Interviewer: What surface of the target does the binder cover?

Designer: The target is an (Fe-S)-binding protein from Bacillota, possibly just one domain of it. An antibody Fv covers a patch of helix, strand and loop that includes the chain's C-terminal tail. All structures and outcomes here are computed predictions, not measurements.

Interviewer: The target sequence is: MEKAELYEMFQKGLASVAGECCLASKADLAAVLVEIFRKKDTQEVAIVESPLLKDTGVVSALKAAGIKTDTDYIRKNAPDDKGGVTEADYGIANLGSLVQMKDNVDDRIVETVADVYVGIVKLSKIVDTFDTMIDIMAETKPFPKFAGIITGPSRTADIECVGTVGVHGPRQYSVVVVKDA

The starting Fv is: VH: DVQLQESGPSLVKPSQTLSLTCSVTGDSDSSNALSWIRKFPGNRLEYMGYVYDEEITVYNPSLKSRISITRDTSKNQYYLDLNSVTTEDTATYYCANHDLEYWGQGTLVTVSA VL: DIVLTQSPATLSVTPGNSVSLSCRASQSVRVLLHWYQQKSHESPRLLIKAASIRESGIPSRFSGSGSGTDFTLSINSVETEDFGMYFCQQSENLIFTFGGGTKLEIK

Structure prediction before any mutation:
Amino acid sequence: MEKAELYEMFQKGLASVAGECCLASKADLAAVLVEIFRKKDTQEVAIVESPLLKDTGVVSALKAAGIKTDTDYIRKNAPDDKGGVTEADYGIANLGSLVQMKDNVDDRIVETVADVYVGIVKLSKIVDTFDTMIDIMAETKPFPKFAGIITGPSRTADIECVGTVGVHGPRQYSVVVVKDA
Amino acid sequence: DVQLQESGPSLVKPSQTLSLTCSVTGDSDSSNALSWIRKFPGNRLEYMGYVYDEEITVYNPSLKSRISITRDTSKNQYYLDLNSVTTEDTATYYCANHDLEYWGQGTLVTVSA
Amino acid sequence: DIVLTQSPATLSVTPGNSVSLSCRASQSVRVLLHWYQQKSHESPRLLIKAASIRESGIPSRFSGSGSGTDFTLSINSVETEDFGMYFCQQSENLIFTFGGGTKLEIK
Repeated sequence: MEKAELYEMFQKGLASVAGECCLASKADLAAVLVEIFRKKDTQEVAIVESPLLKDTGVVSALKAAGIKTDTDYIRKNAPDDKGGVTEADYGIANLGSLVQMKDNVDDRIVETVADVYVGIVKLSKIVDTFDTMIDIMAETKPFPKFAGIITGPSRTADIECVGTVGVHGPRQYSVVVVKDA
Repeated sequence: DVQLQESGPSLVKPSQTLSLTCSVTGDSDSSNALSWIRKFPGNRLEYMGYVYDEEITVYNPSLKSRISITRDTSKNQYYLDLNSVTTEDTATYYCANHDLEYWGQGTLVTVSA
Repeated sequence: DIVLTQSPATLSVTPGNSVSLSCRASQSVRVLLHWYQQKSHESPRLLIKAASIRESGIPSRFSGSGSGTDFTLSINSVETEDFGMYFCQQSENLIFTFGGGTKLEIK
């Protein structure tokens, strides 16, 4: 499947789970994140820094834009920060899902507690289906301490509310696909 | 400071492969991404695709299986190959950087028997 | 594919007057809409990026506005060097698309 077709499938998959999707180059990633958080009225962000996020200057750009940015003490700080950013290891296009395969819990904490969550995924790490992702997991050695799938904002009908978006978890779920990584 | 220049044949016969080179000169510390765009008679522009760093290629699905974009890092050159051309592939071909800020001067390729 | 529709196809104007060129996208491109000028026998020249950001060296009489699906390029007090073709381009998708162009010509 061509990359363009795969990306379109991912856009549609994210839309089907009330997620948003946009593109950035490495050069634009920091500016795109600033724009997202400003548009969503977010002044405090917790970030788990990956090599890509360090190399693209995301933390410095958010701070220069007046957004409080926490990279340390994630368990303490992330619950108090409206925004959250992590880099996912993979994306599953037909589901609109992100995959974490990490030894550290910080990514999971940020993804769980943020009201405005932005996930970063490299275009090269988007796979077509869940079955493809399972094959990749089966071949991964050593297997990480955590493997999880993030599929859009939390939705629940267990409190007799049907179709409520973002009330009981992250209210907004955005993914930025980095097209030159 | 970056300069882009397309080169290659100006005439190609139908069913053959159109092959073009984009040579990049000047400061190259920025992006390793190069795009190809073509302009048909009648002013229609079509984005063909890009390559980043030999590893990531993205092609317009309209050109599926016919297009290849590659890079030679030793020469700082990029290549476009378009297979099985028809007269409908007659266009001016441009290379451009990732954000289409800098364009080559373009090279007209005519596909004619 | 995101289709960009430019109107009018041709715009005739007397130098010194102001004009507006329209670009409409078939779906939202947020602000990732860019404007180019192309004169005969020249390569496209980027004028405005991200809907409203003027490129370095572009005269202040050029300005852009819009978001989502409706975008406008404005040229205040058109000068004789401004005549030529104008294209919009979206970068919301991996595969960029261009509008069909507006020809700006002397009245």

Numbering is sequential along each chain. Binder residues carry VH or VL, and the rest are the target's. What happens in the first trial, VH V58E + VL N93Y?

Designer: The pair is predicted to be very damaging. VH V58 in CDR-H2 originally rests against K3, and VL N93 in CDR-L3 hydrogen-bonds to Q11. The variant has no reliable pose, so neither substitution can be singled out.

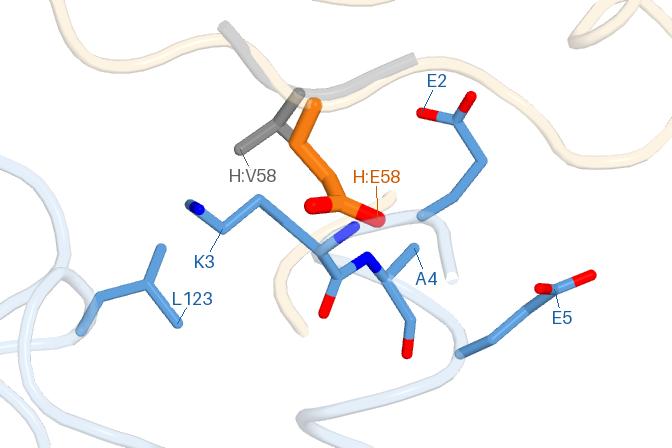
VH V58E laid onto the earlier pose near K3 and A4, with the old side chain gray, the new one orange and target residues blue. Here and below, any dashes link polar atoms that lie close in one sampled model; some don't hold up in repeat predictions, and the text doesn't count them.

Interviewer: What about VH Y52H?

Designer: The modelled interaction gets weaker. This CDR-H2 tyrosine hydrogen-bonds to K26 and lies against D180. Histidine bonds to the D180 backbone instead and touches A181, while contacts with A4 rearrange. The shorter ring may fit less well, though the contacts give no clear cause.

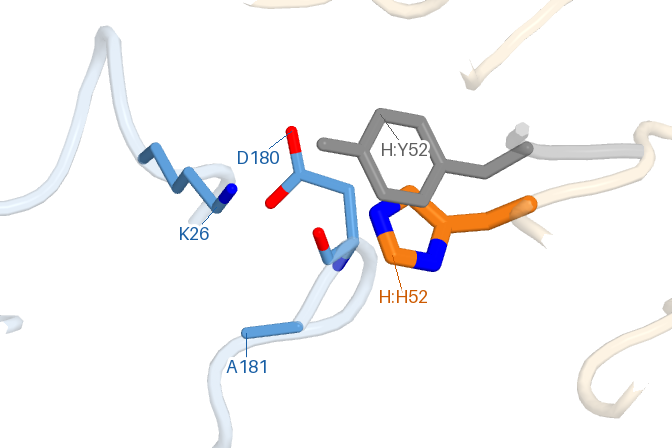
VH Y52H with K26, D180 and A181.

Interviewer: And VH Y50R + VH I56S?

Designer: That variant is far less likely to bind, by the model, and cannot be placed with confidence. In CDR-H2, VH Y50 normally bonds to the K179 backbone and VH I56 covers D180 and A181. Losing either could matter.

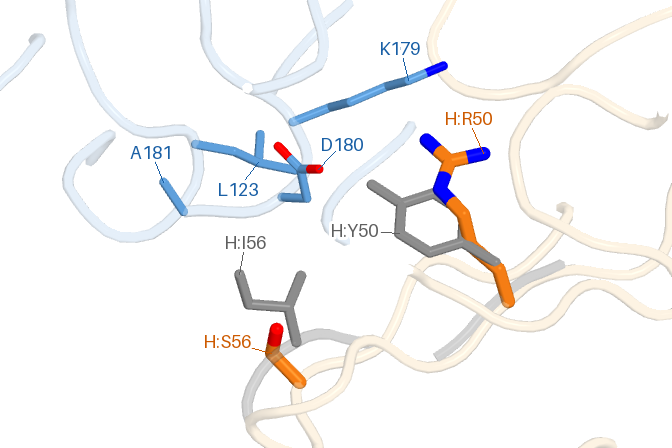
VH Y50R + VH I56S laid onto the earlier pose beside K179, D180 and A181.

Interviewer: How does VH I56V fare alone?

Designer: It is predicted to be tolerated, with little overall change. Valine leaves D180 and A181 for S124, and VH Y52 picks up A181. The starting sequence remains the working design.

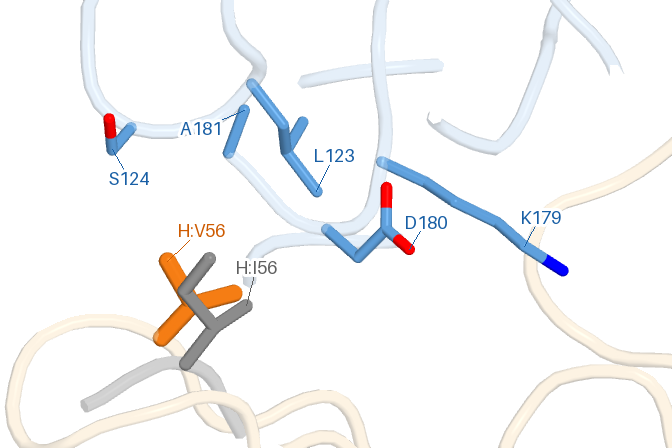
VH I56V with S124, D180 and A181.

Interviewer: Suppose it comes as VH I56V + VH V58I + VL E92A?

Designer: The modelled interaction gets much stronger, and this becomes the working design. The pose shifts: VH V56 meets K3 and S124, and the larger VH I58 reaches A4 as well as K3. VH D99 gains a hydrogen bond to S25, while VH Y52 loses its bond to K26. In CDR-L3, VL E92 only grazes the target, as does its replacement. Since VH I56V alone changes little, the gain probably needs one or both of the others.

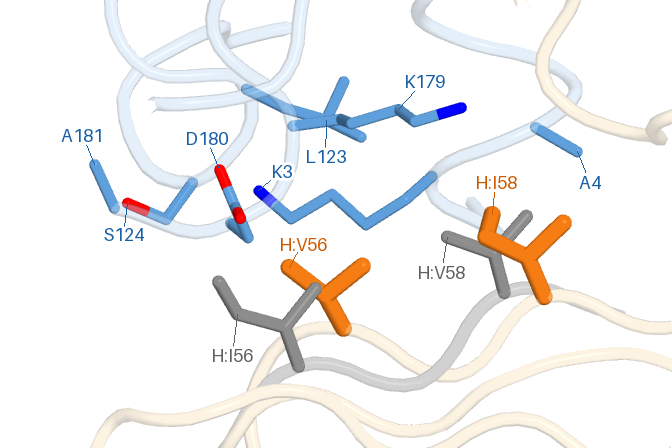
VH I56V + VH V58I with K3, A4, S124 and D180.

Interviewer: What does VH D99G do on that background?

Designer: It is predicted to stabilize the complex and is carried forward. This CDR-H3 aspartate bonds to S25 but sits near the acidic D28 and D180. Glycine makes no lasting contact, and VH H98 now leans on S25. Relief from charge repulsion plausibly outweighs the lost hydrogen bond.

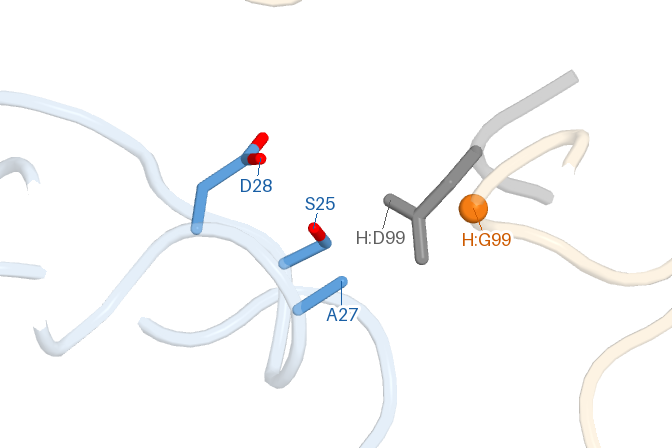
VH D99G with S25, A27 and D28.

Interviewer: Next is VH Y52E + VH H98E.

Designer: Together they are predicted to destabilize the complex severely. Position 52 loses A181 and sets a carboxylate against D180. In CDR-H3, glutamate 98 gives up histidine's S25 contact and forms a salt bridge with K179, but also lies near D180. VL N93 loses its backbone hydrogen bond to K179. Crowding acids around D180 is a likely problem.

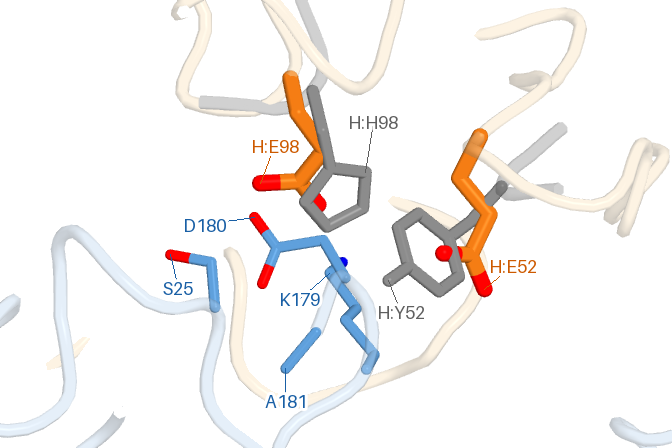
VH Y52E + VH H98E with S25, K179, D180 and A181.

Interviewer: What of VH I58L + VL L32I + VL N93I?

Designer: The model makes binding far less likely and finds no dependable pose. The original residues all make contacts: VH I58 with K3 and A4, VL L32 in CDR-L1 with D28 and V32, and VL N93 with K179. Even swapping leucine and isoleucine changes branching and may spoil a fit, but the three effects cannot be separated.

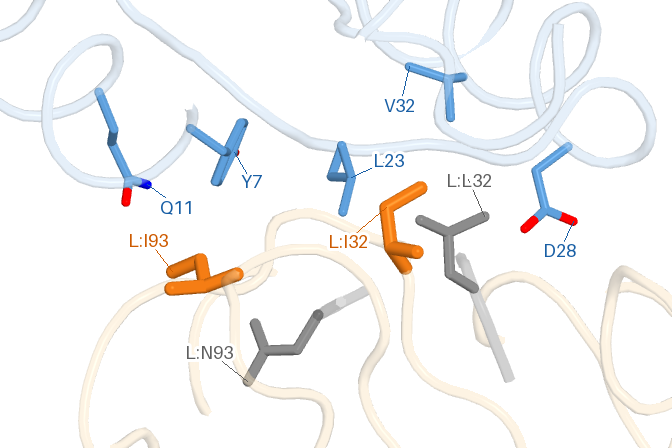
VL L32I + VL N93I laid onto the earlier pose near Y7, Q11, D28 and V32.

Interviewer: And VH H98E by itself?

Designer: It is predicted to be damaging, though less so than with VH Y52E, which suggests that substitution adds its own cost. Glutamate again pairs with K179 while sitting near D180, and both VL N93 and VL L94 lose their hold on K179. Here the salt bridge apparently fails to repay those losses.

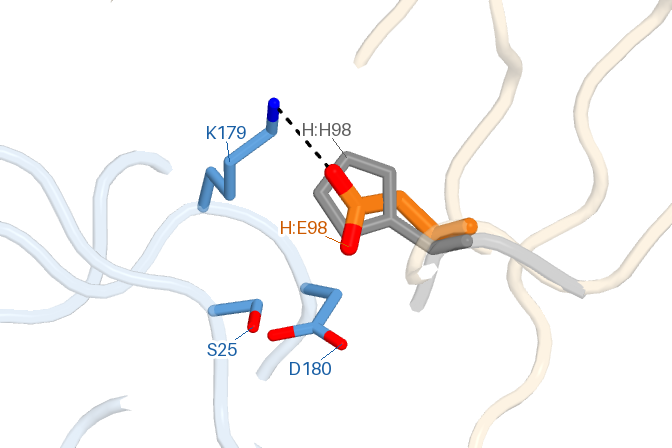
VH H98E with S25, K179 and D180.

Interviewer: Does VH D29S matter?

Designer: The modelled interaction stays about the same. Neither side chain at this CDR-H1 position keeps in contact with the target, and the working design retains aspartate.

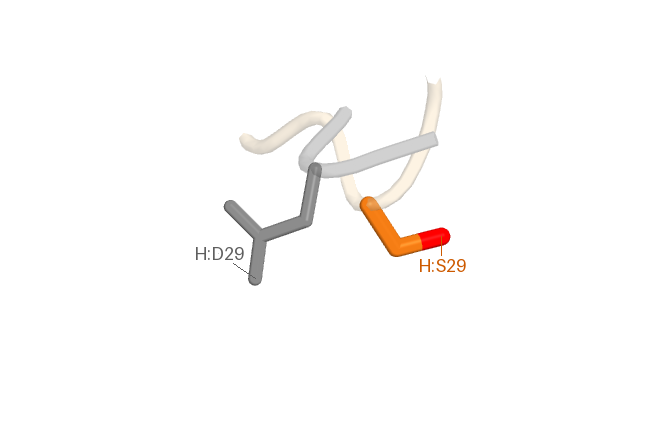
VH D29S, with no target residue close enough to draw.

Interviewer: How about VL S91G + VL F96D?

Designer: The pair is predicted to be advantageous and joins the working design. Both are in CDR-L3. Position 91 trades serine's hydrogen bond to D28 for a backbone bond to K179, and position 96 goes from phenylalanine resting against K179 to aspartate forming a salt bridge with it. VL H34 now bonds to D28, and VH H98 to D180. This polar network seems to suit the lysine, though neither substitution is tested alone.

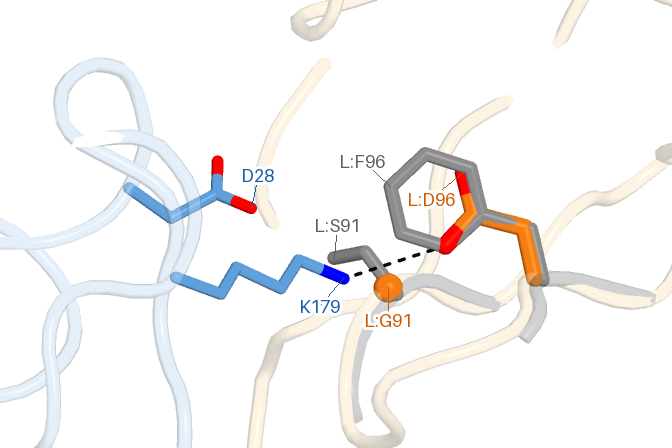
VL S91G + VL F96D with D28 and K179.

Interviewer: What follows from VH E55Q + VL L94A?

Designer: The modelled interaction weakens. VH position 55 in CDR-H2 only brushes K3 and S124 either way. VL L94 in CDR-L3 nestles against A4, Y7 and L23, whereas alanine scarcely reaches the target. VH I58 also loses K3. Lost hydrophobic packing is the likelier cause, although the two come together.

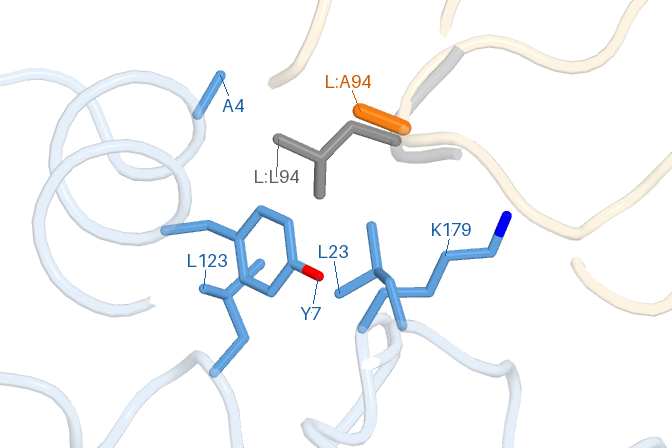
VL L94A with A4, Y7 and L23.

Interviewer: And VL L94R?

Designer: It is predicted to be highly damaging. Arginine keeps A4 and gains a salt bridge with E8, but abandons Y7 and L23, and VH I58 again loses K3. Taken with the alanine variant, this suggests the spot needs nonpolar bulk.

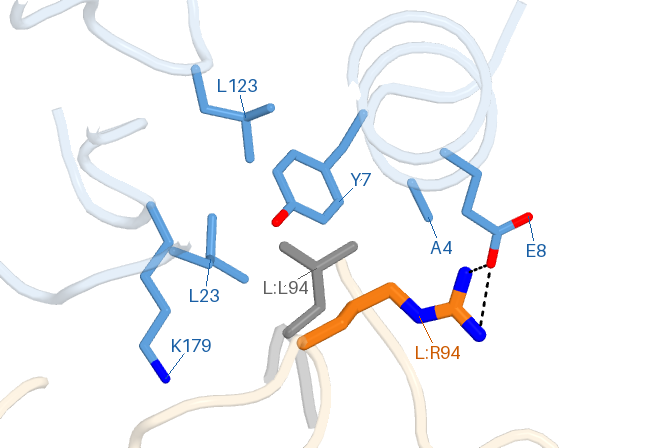
VL L94R with A4, Y7, E8 and L23.

Interviewer: What is the result of VH E101V + VL V31T?

Designer: The variant is less likely to bind, by the model. VH E101 in CDR-H3 skims A27, and valine has no steady partner. VL V31 in CDR-L1 lies against A31 and E35, while the more polar threonine only grazes E35. That lost packing may explain the decline, but it is not isolated.

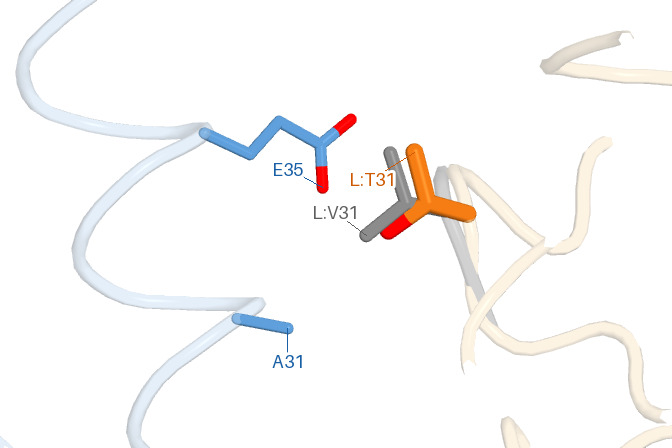
VL V31T with A31 and E35.

Interviewer: And VH S30K + VH H98E?

Designer: This combination is predicted to be tolerated, about level with the working design, and is not kept. Position 30 in CDR-H1 makes no stable contact before or after. Glutamate 98 drops histidine's contacts with K179 and D180 and forms a salt bridge with K26, though it remains near D180. With VL D96 now engaging K179, glutamate may cost less, but the added lysine could also contribute.

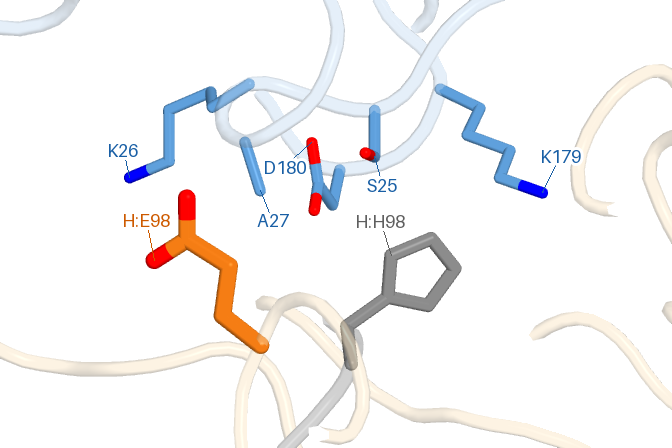
VH H98E with K26, K179 and D180.

Interviewer: Which design comes out best overall?

Designer: The one carrying VH I56V + VH V58I + VH D99G + VL S91G + VL E92A + VL F96D. Its modelled interaction is much stronger than at the start, and its interface is predicted with confidence.

Its sequence is: VH: DVQLQESGPSLVKPSQTLSLTCSVTGDSDSSNALSWIRKFPGNRLEYMGYVYDEEVTIYNPSLKSRISITRDTSKNQYYLDLNSVTTEDTATYYCANHGLEYWGQGTLVTVSA VL: DIVLTQSPATLSVTPGNSVSLSCRASQSVRVLLHWYQQKSHESPRLLIKAASIRESGIPSRFSGSGSGTDFTLSINSVETEDFGMYFCQQGANLIDTFGGGTKLEIK

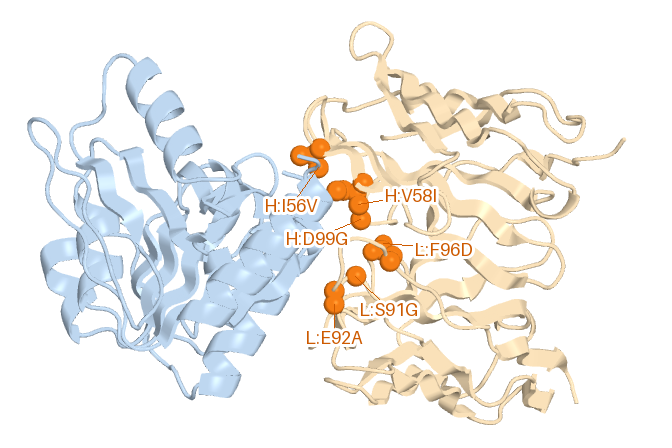
The whole final complex, with the target pale blue, the binder pale orange and side chains that differ from the start as orange spheres.

Interviewer: So what does this target want from a binder?

Designer: The predictions favor a polar grip on the tail. K179 takes a salt bridge from VL D96, backbone hydrogen bonds from VL G91 and VL N93, and a bond to its own backbone from VH Y50. Tyrosine at VH 52 covers D180 and A181, and histidine at VH 98 bonds to D180.

Alongside, they favor nonpolar packing: leucine at VL 94 against A4, Y7 and L23, with VH V56 and VH I58 around K3. On the helix running from D28 to E35, VL V31 and VL L32 supply packing, while VL H34 bonds to D28 and VL R30 pairs with E35.

They disfavor shrinking or charging VL 94, and acids near D28 and D180, as at VH 99 and probably VH 52. Glutamate at VH 98 is at best neutral. A new salt bridge is a poor predicted trade when it displaces close packing or existing hydrogen bonds.